Substitutions in a nanobody against a VapC family toxin

An aspartate sits on a helix of the target, with a glutamate on one side and a phenylalanine on the other, so that negative charge borders greasy surface. The target is a VapC family toxin of a type II toxin-antitoxin system, from the Terrabacteria group, and the sequence may be just one domain of it. Every structure and binding outcome here comes from prediction, and none from measurement.

Target sequence: MKIVLDTNVLSELMKPQGSQTVKSWVAAQPRENLFTTSINQAEILGGIAIMPEGKRSKALQELAQAMFTEDFAGQILVFDSDSANCFAQITSDRRKKGKPIA

Starting nanobody: QVKLEESGGGSVQAGGSLRLSCAASGHFFIIHSMGWFRQVPGKEREGVARIGILIGRTWYADSVRDRFTISQDNAKNTVYLQMNSLKLEDTAIYYCTLRVVDEDEEDPLYEVWGQGTQVTVSS

The predicted pose of the binder on its target:
């Protein structure tokens, strides 16, 4: 079963002081089932791109690039018509099963 | 400063097992990944195994796949390399490495290397 990590979860993983509940939940999942989407990737990269230029934004940019190109290599779902249908089904199942507590 | 504490090396007969450990401490923004390279004197170093800390994804050199297992202790910034079915060609100096993000650096994503630990496999 594919588990899609959304932008909020990805953001928490990238923070040293991010939610331990989110980090522990991700760590408990089978790694081969952990995916994200090209839309979530765009949201993360876009959010960093509008930050003031500086050491923090550069650090987050490097971490995000490493996360998407290495941690999620081959596990980023490309958004198109077929992927949109699959994404909607996965999102509905997550809402029925509850959300991680922030 | 990031500091690495390495342990678990030593001598073993072929077919035996060893477990390496590497613990990271010190100042950093976040650890992206940890793992091992190895080097036989006179040869180029090679990657052995690595684990991404963000979601636990692992990578292995083909020469060690199915014999070595990398794992992490989520609470302690520590990774372990279980080395089974050791062969003579596994004899090398094993260097723990980690890739950190440190927002206080001009190049914020960089590698830190341990001092290395000797693994010797004999017949």
């Amino acid at each position: 079963m594919k588990i899609v990590l959304d932008t909020n979860v990805l953001s928490e993983l990238m923070k040293p002081q991010g939610s331990q509940t989110v980090k522990s939940w991700v760590a408990a999942q089978p790694r081969e089932n952990l995916f994200t989407t090209s839309i979530n990737q765009a949201e993360i990269l876009g959010g960093i791109a509008i930050m003031p230029e500086g050491k923090r934004s550069k650090a987050l940019q490097e971490l995000a690039q490493a996360m998407f190109t290495e941690d999620f290599a081959g596990q980023i779902l490309v958004f198109d018509s077929d992927s949109a249908n699959c994404f909607a089904q996965i999102t509905s199942d997550r809402r029925k099963k509850g959300k991680p507590i922030a | 400063q990031v500091k690495l504490e390495e342990s678990g090396g030593g001598s073993v007969q072929a077919g035996g097992s060893l477990r390496l450990s590497c613990a990271a401490s010190g100042h950093f923004f976040i650890i992206h990944s940890m793992g091992w390279f190895r080097q036989v004197p006179g040869k180029e170093r090679e990657g052995v195994a690595r684990i991404g800390i963000l979601i636990g994804r692992t990578w292995y050199a083909d020469s060690v796949r199915d014999r070595f297992t990398i794992s992490q202790d989520n609470a302690k910034n520590t990774v372990y390399l279980q080395m089974n079915s050791l062969k003579l060609e596994d004899t090398a100096i094993y260097y723990c490495t980690l890739r950190v993000v440190d927002e206080d650096e001009e190049d914020p994503l960089y590698e830190v290397w341990g001092q290395g630990t000797q693994v010797t496999v004999s017949s």

Numbering is sequential along each chain, with no antibody scheme applied. The aspartate is target D71, approached by the binder's CDR1 and CDR2 loops, while CDR3 lies along the helical stretch from target K55 to E70. Substitutions are always in the binder, and each trial is compared with the baseline, the best design so far.

Trial 1. F to L at position 29, with E to W at position 103, makes predicted binding weaker. In CDR1, the leucine keeps target P16 but no longer reaches L60. In CDR3, the tryptophan trades a salt bridge with target R56 for contact with P16, R56, A59 and L60. Either loss could be responsible.

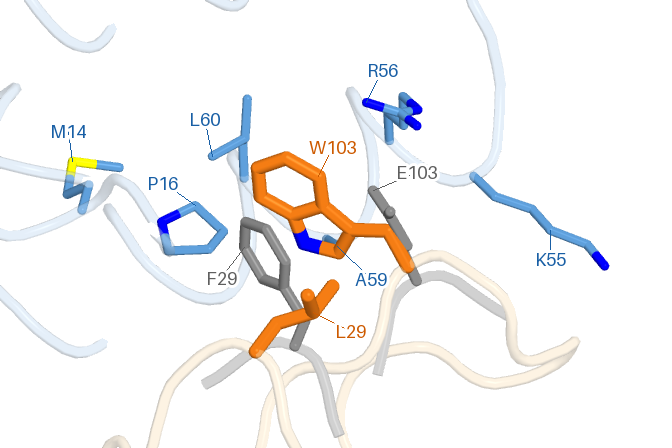
E103W and F29L near target P16, R56, A59 and L60, with old side chains gray, new ones orange and target residues blue. These views use one predicted model apiece and draw its polar contacts as dashes; the text goes by what most predictions agree on, which may be fewer bonds.

Trial 2. As a result of H to N at position 32 and R to F at position 57, much of the predicted affinity is lost. The variant cannot be placed reliably on the target. Binder H32 normally hydrogen-bonds to target D71, and binder R57 to Q75 and the backbone of D71 and A73. A phenylalanine side chain cannot supply such bonds.

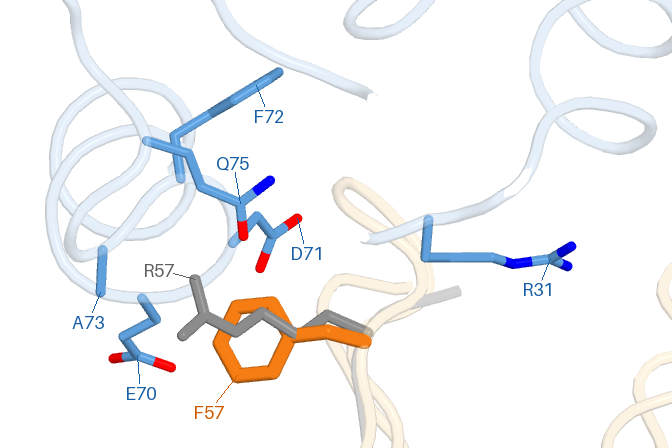
R57F, laid onto the earlier design's pose, near target D71, A73 and Q75.

Trial 3. The variant with H to N at position 32 alone is modelled as a poorer binder. Histidine rests against target L63, A66 and E70 while bonding to D71, whereas the smaller asparagine hardly reaches them. The setback is milder than in trial 2, suggesting that replacing R57 adds to the damage there.

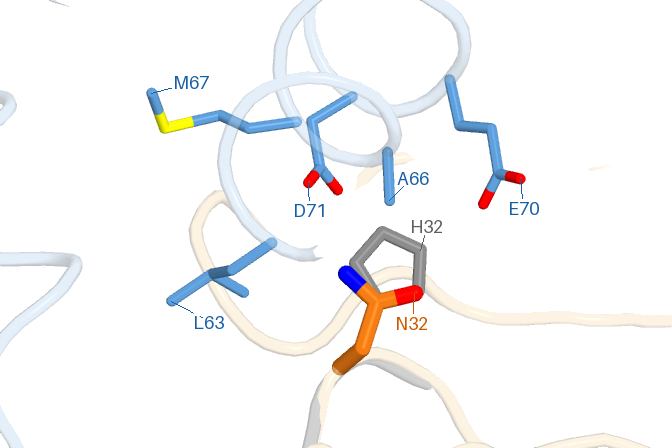
H32N near target L63, A66, E70 and D71.

Trial 4. With F to W at position 29 and L to K at position 54, computed affinity comes out behind the baseline. Tryptophan adds target R56 and A59 to the phenylalanine's contacts, and the lysine in CDR2 forms a salt bridge with target D71. However, binder H32 loses target L63 and shifts its hydrogen bond from D71 to E70. The lysine may be competing for the aspartate.

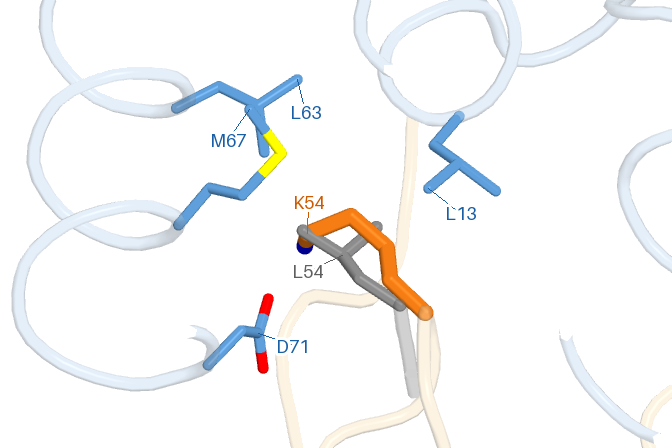
L54K near target L13, M67 and D71.

Trial 5. For F to R at position 29 with G to F at position 56, the prediction in brief is much worse. Arginine finds no stable partner where phenylalanine lay against target P16 and L60, and binder I30, H32 and E103 each lose an interaction. The new F56 touches target A27 and makes a backbone hydrogen bond to R31, apparently too little to compensate.

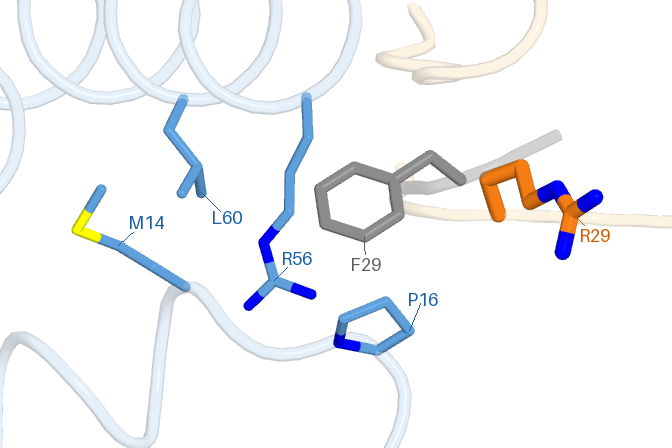
F29R near target M14, P16, R56 and L60.

Trial 6. With L to D at position 54 in place, the binder is predicted to fall far short of the baseline. No dependable binding arrangement emerges. Leucine lies against target M67 and D71, so this lone substitution probably both removes hydrophobic contact and sets one negative charge beside another.

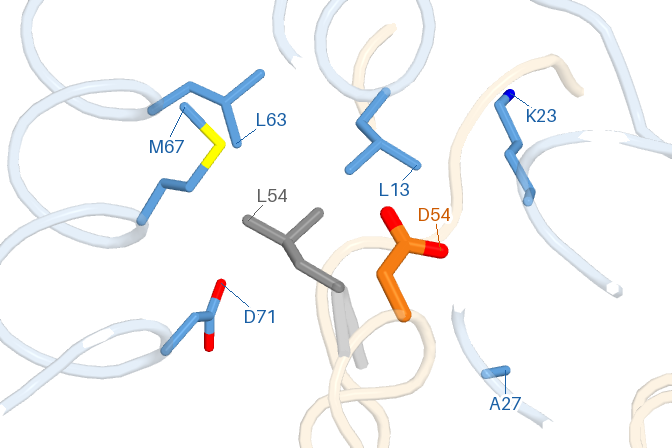
L54D near target L13, L63, M67 and D71.

Trial 7. F to L at position 29, now with E to H at position 103, makes modelled binding weaker. Histidine touches target K55 and R56 without the former salt bridge, and leucine again misses target L60. The loss shared with trial 1 casts suspicion on the leucine, although both trials also remove binder E103.

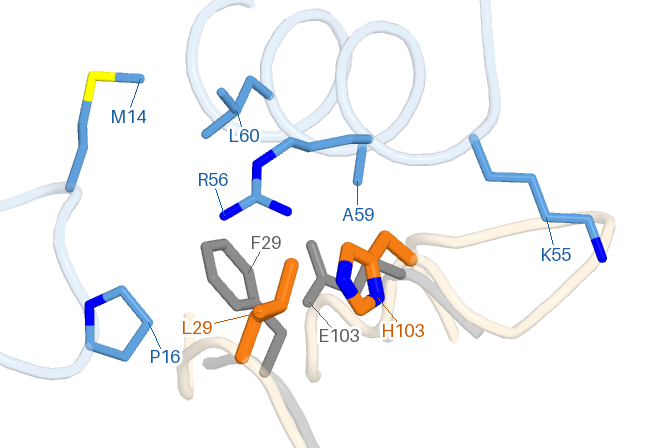
E103H and F29L near target P16, K55, R56 and L60.

Trial 8. As a result of I to Y at position 55 and R to L at position 57, predicted affinity drops sharply. The position of the variant on the target is uncertain. Isoleucine nestles among target V26, L34, D71 and F72, where tyrosine may be too large, and leucine cannot make the arginine's hydrogen bonds. The two effects cannot be separated.

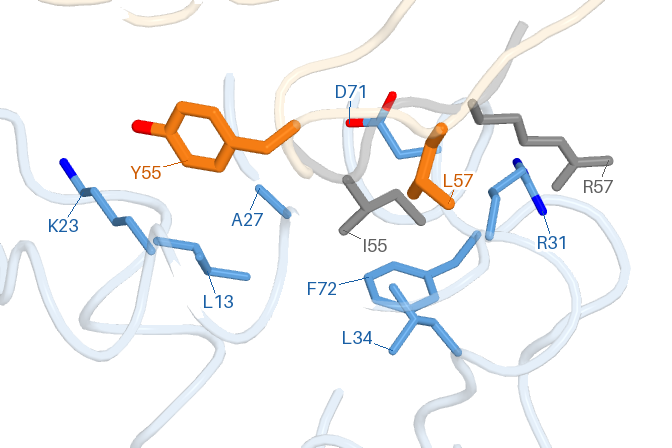
I55Y and R57L near target R31, L34, D71 and F72.

Trial 9. The variant with F to V at position 29 and P to Y at position 108 is modelled as a badly compromised binder. Valine, like leucine, keeps target P16 and loses L60. Tyrosine adds target K55 to the proline's contacts with K58 and A59, but binder E106 loses its backbone hydrogen bond to K58. Removing the rigid proline may unsettle CDR3.

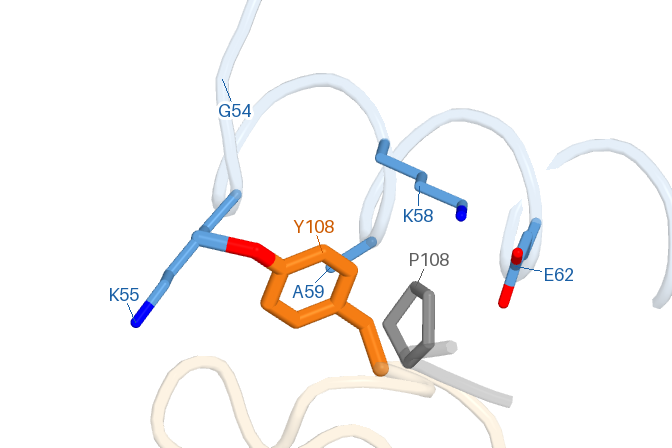
P108Y near target K55, K58 and A59.

Trial 10. With L to N at position 54 and L to H at position 109, expected affinity comes out far behind. The modelling yields no trustworthy complex. Both leucines give way to polar groups, the first beside target M67 and D71, the second beside E62. The result echoes trial 6, though the histidine may share the blame.

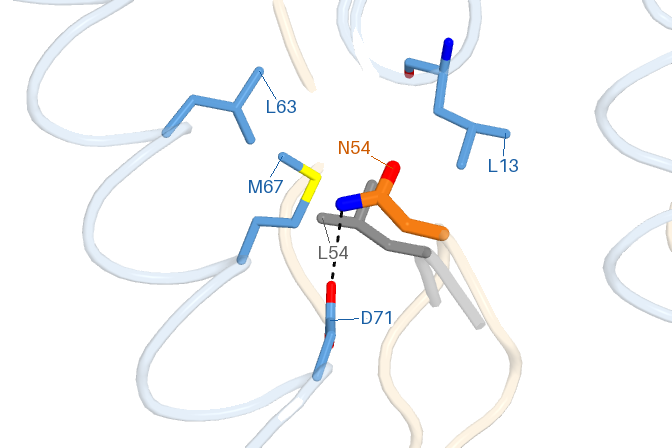
L54N near target L13, L63, M67 and D71.

Trial 11. For I to R at position 30 with G to N at position 56, the computed verdict in a word is worse. Arginine keeps the isoleucine's contacts with target M14 and L63 and hydrogen-bonds to the backbone of L13, but it brings positive charge close to target K23. That repulsion is a plausible cost, while the asparagine only grazes target A27 and R31.

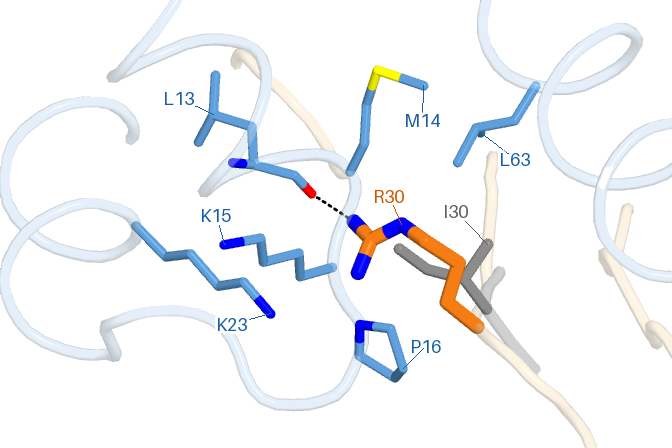
I30R near target L13, M14, K23 and L63.

Trial 12. With L to M at position 109 in place, the binder is predicted to outbind the baseline. Both side chains lie against target E62, so the contacts do not explain the gain. The unbranched, flexible methionine may simply fit the helix surface more comfortably. M109 is carried forward.

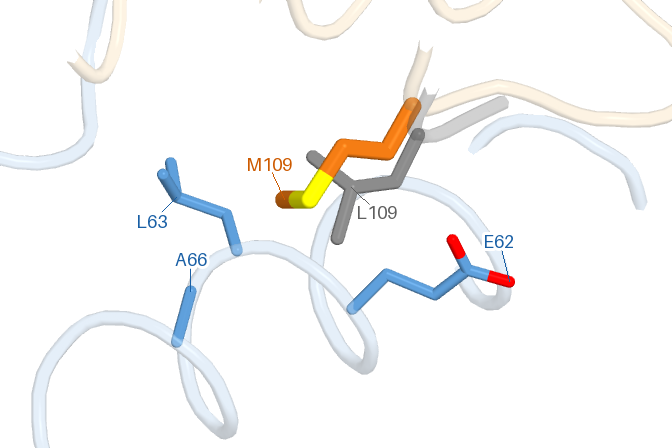
L109M near target E62, L63 and A66.

Trial 13. I to M at position 30, with L to F at position 54, makes predicted binding stronger. In the current baseline, isoleucine touches target P16 and L63, and methionine adds M14 and K15. Phenylalanine keeps target M67 and D71 and extends to L13, M14 and L63. Binder M109 also gains target L63, while binder I55 loses V26 and D71. Fuller coverage of the hydrophobic patch is the likely benefit, though neither substitution can be credited alone. Both join the baseline.

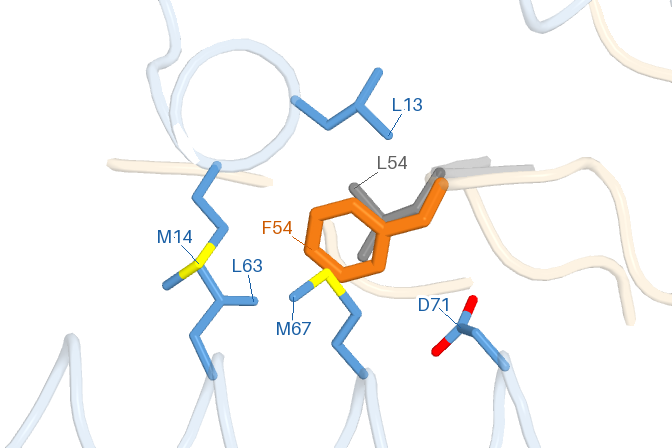
L54F near target L13, M14, L63, M67 and D71.

Trial 14. As a result of D to W at position 107, predicted affinity is lost. The aspartate sits near target E62, so removing it should relieve repulsion, yet tryptophan merely brushes target K58. The contacts leave the loss unexplained; perhaps the loop's shape depends on a small or polar residue here.

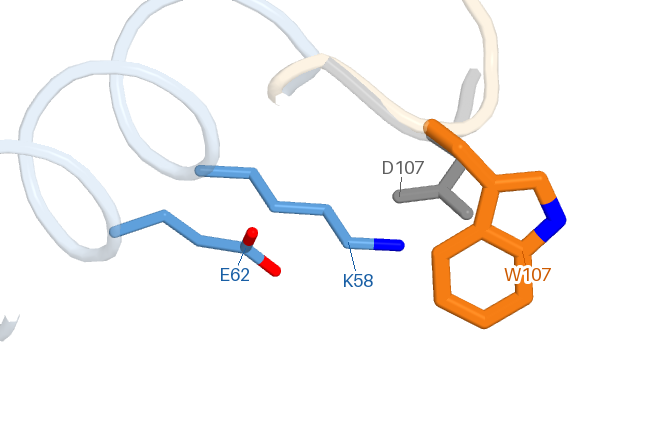
D107W near target K58 and E62.

Trial 15. The variant with F to Y at position 29 and F to K at position 54 is modelled as a far poorer binder. Tyrosine keeps target P16 and L60, adds L63 and hydrogen-bonds to the backbone of M14. Lysine gives up target M14 and forms a salt bridge with D71. As in trial 4, binder H32 loses both L63 and its bond to D71, strengthening the suspicion that lysine here displaces it.

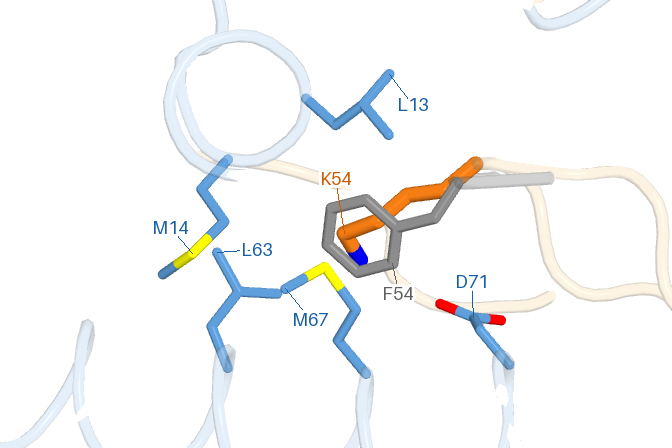
F54K near target L13, M14, L63, M67 and D71.

Trial 16. With G to R at position 52 and R to H at position 99, computed affinity comes out behind. Glycine scarcely meets the target, whereas the new CDR2 arginine forms salt bridges with target E70 and D71. Meanwhile, the CDR3 salt bridge from position 99 to E70 disappears, and binder H32 loses A66 and its bond to D71. The new charge pairs seem a poor exchange for the existing network.

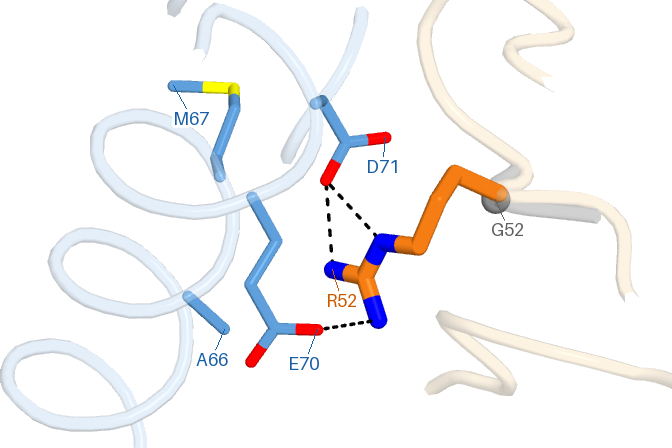
G52R near target E70 and D71.

Trial 17. For E to T at position 103 with D to S at position 104, the prediction in a word is better. Threonine replaces the salt bridge to target R56 with contact against R56 and A59, and serine preserves the backbone hydrogen bond to target K55. Exposed salt bridges often contribute little, and small neutral residues may cost less to withdraw from water. The individual contributions are unknown, and both enter the baseline.

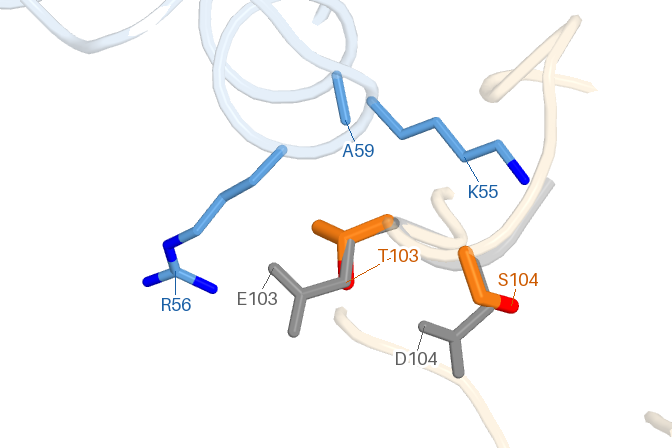
E103T and D104S near target K55, R56 and A59.

Trial 18. With I to L at position 55 in place, the binder is predicted to underperform the baseline. Leucine retains target L34 and F72 and even adds D71, so lost contacts are not the explanation. Isoleucine's branching close to the backbone may better suit this hollow or the loop's shape.

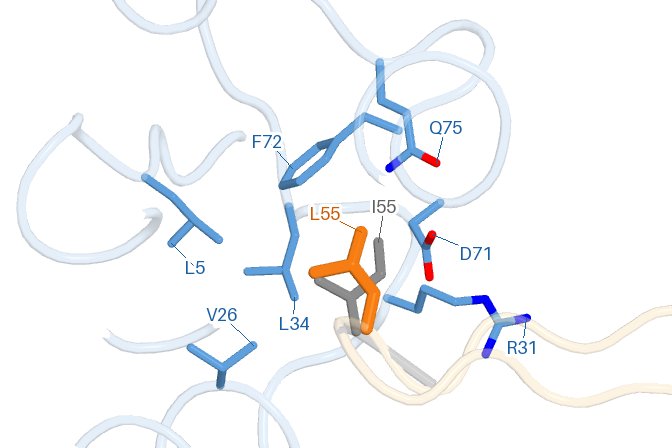
I55L near target L34, D71 and F72.

The best design overall is the one from trial 17, carrying M30, F54, T103, S104 and M109. It is predicted to bind far better than the starting nanobody, and its interface is modelled with confidence.

Final nanobody: QVKLEESGGGSVQAGGSLRLSCAASGHFFMIHSMGWFRQVPGKEREGVARIGIFIGRTWYADSVRDRFTISQDNAKNTVYLQMNSLKLEDTAIYYCTLRVVDTSEEDPMYEVWGQGTQVTVSS

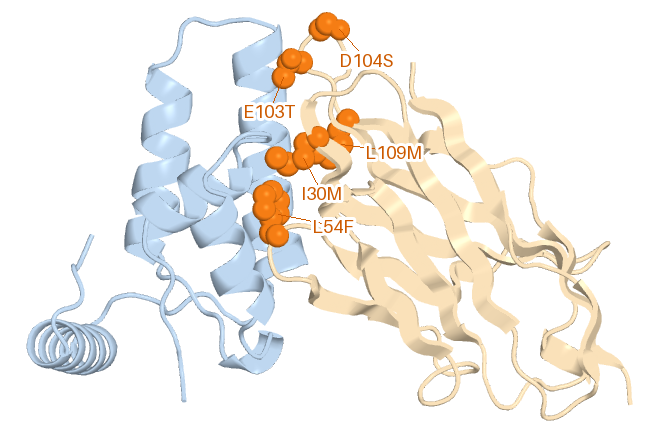
The final complex, with the target pale blue, the binder pale orange and the side chains that differ from the start as orange spheres.

The predictions favor generous hydrophobic coverage of the target surface formed by L13, M14, P16, L63 and M67, supplied by binder M30 and F54. Beside them, binder F29 spans target P16 and L60; every variant replacing it fares worse, though always with a second substitution present. Position 55 favors isoleucine against target L34 and F72, and position 109 favors methionine beside E62 and L63.

Around the target's acidic pair, the predictions favor the original polar partners: binder H32 bonded to D71, R57 to Q75 and the neighboring backbone, and R99 paired with E70, against which W59 also rests. Along the basic stretch from target K55 to K58, they favor small neutral residues at binder positions 103 and 104, with E106 and P108 retained.

The predictions argue against charged or small polar residues at position 54, tryptophan at 107 and, less certainly, arginine at 29 or 30. They also caution against adding positive charge near target D71: each variant that gains a salt bridge there loses the hydrogen bond from binder H32 and is predicted to bind more weakly.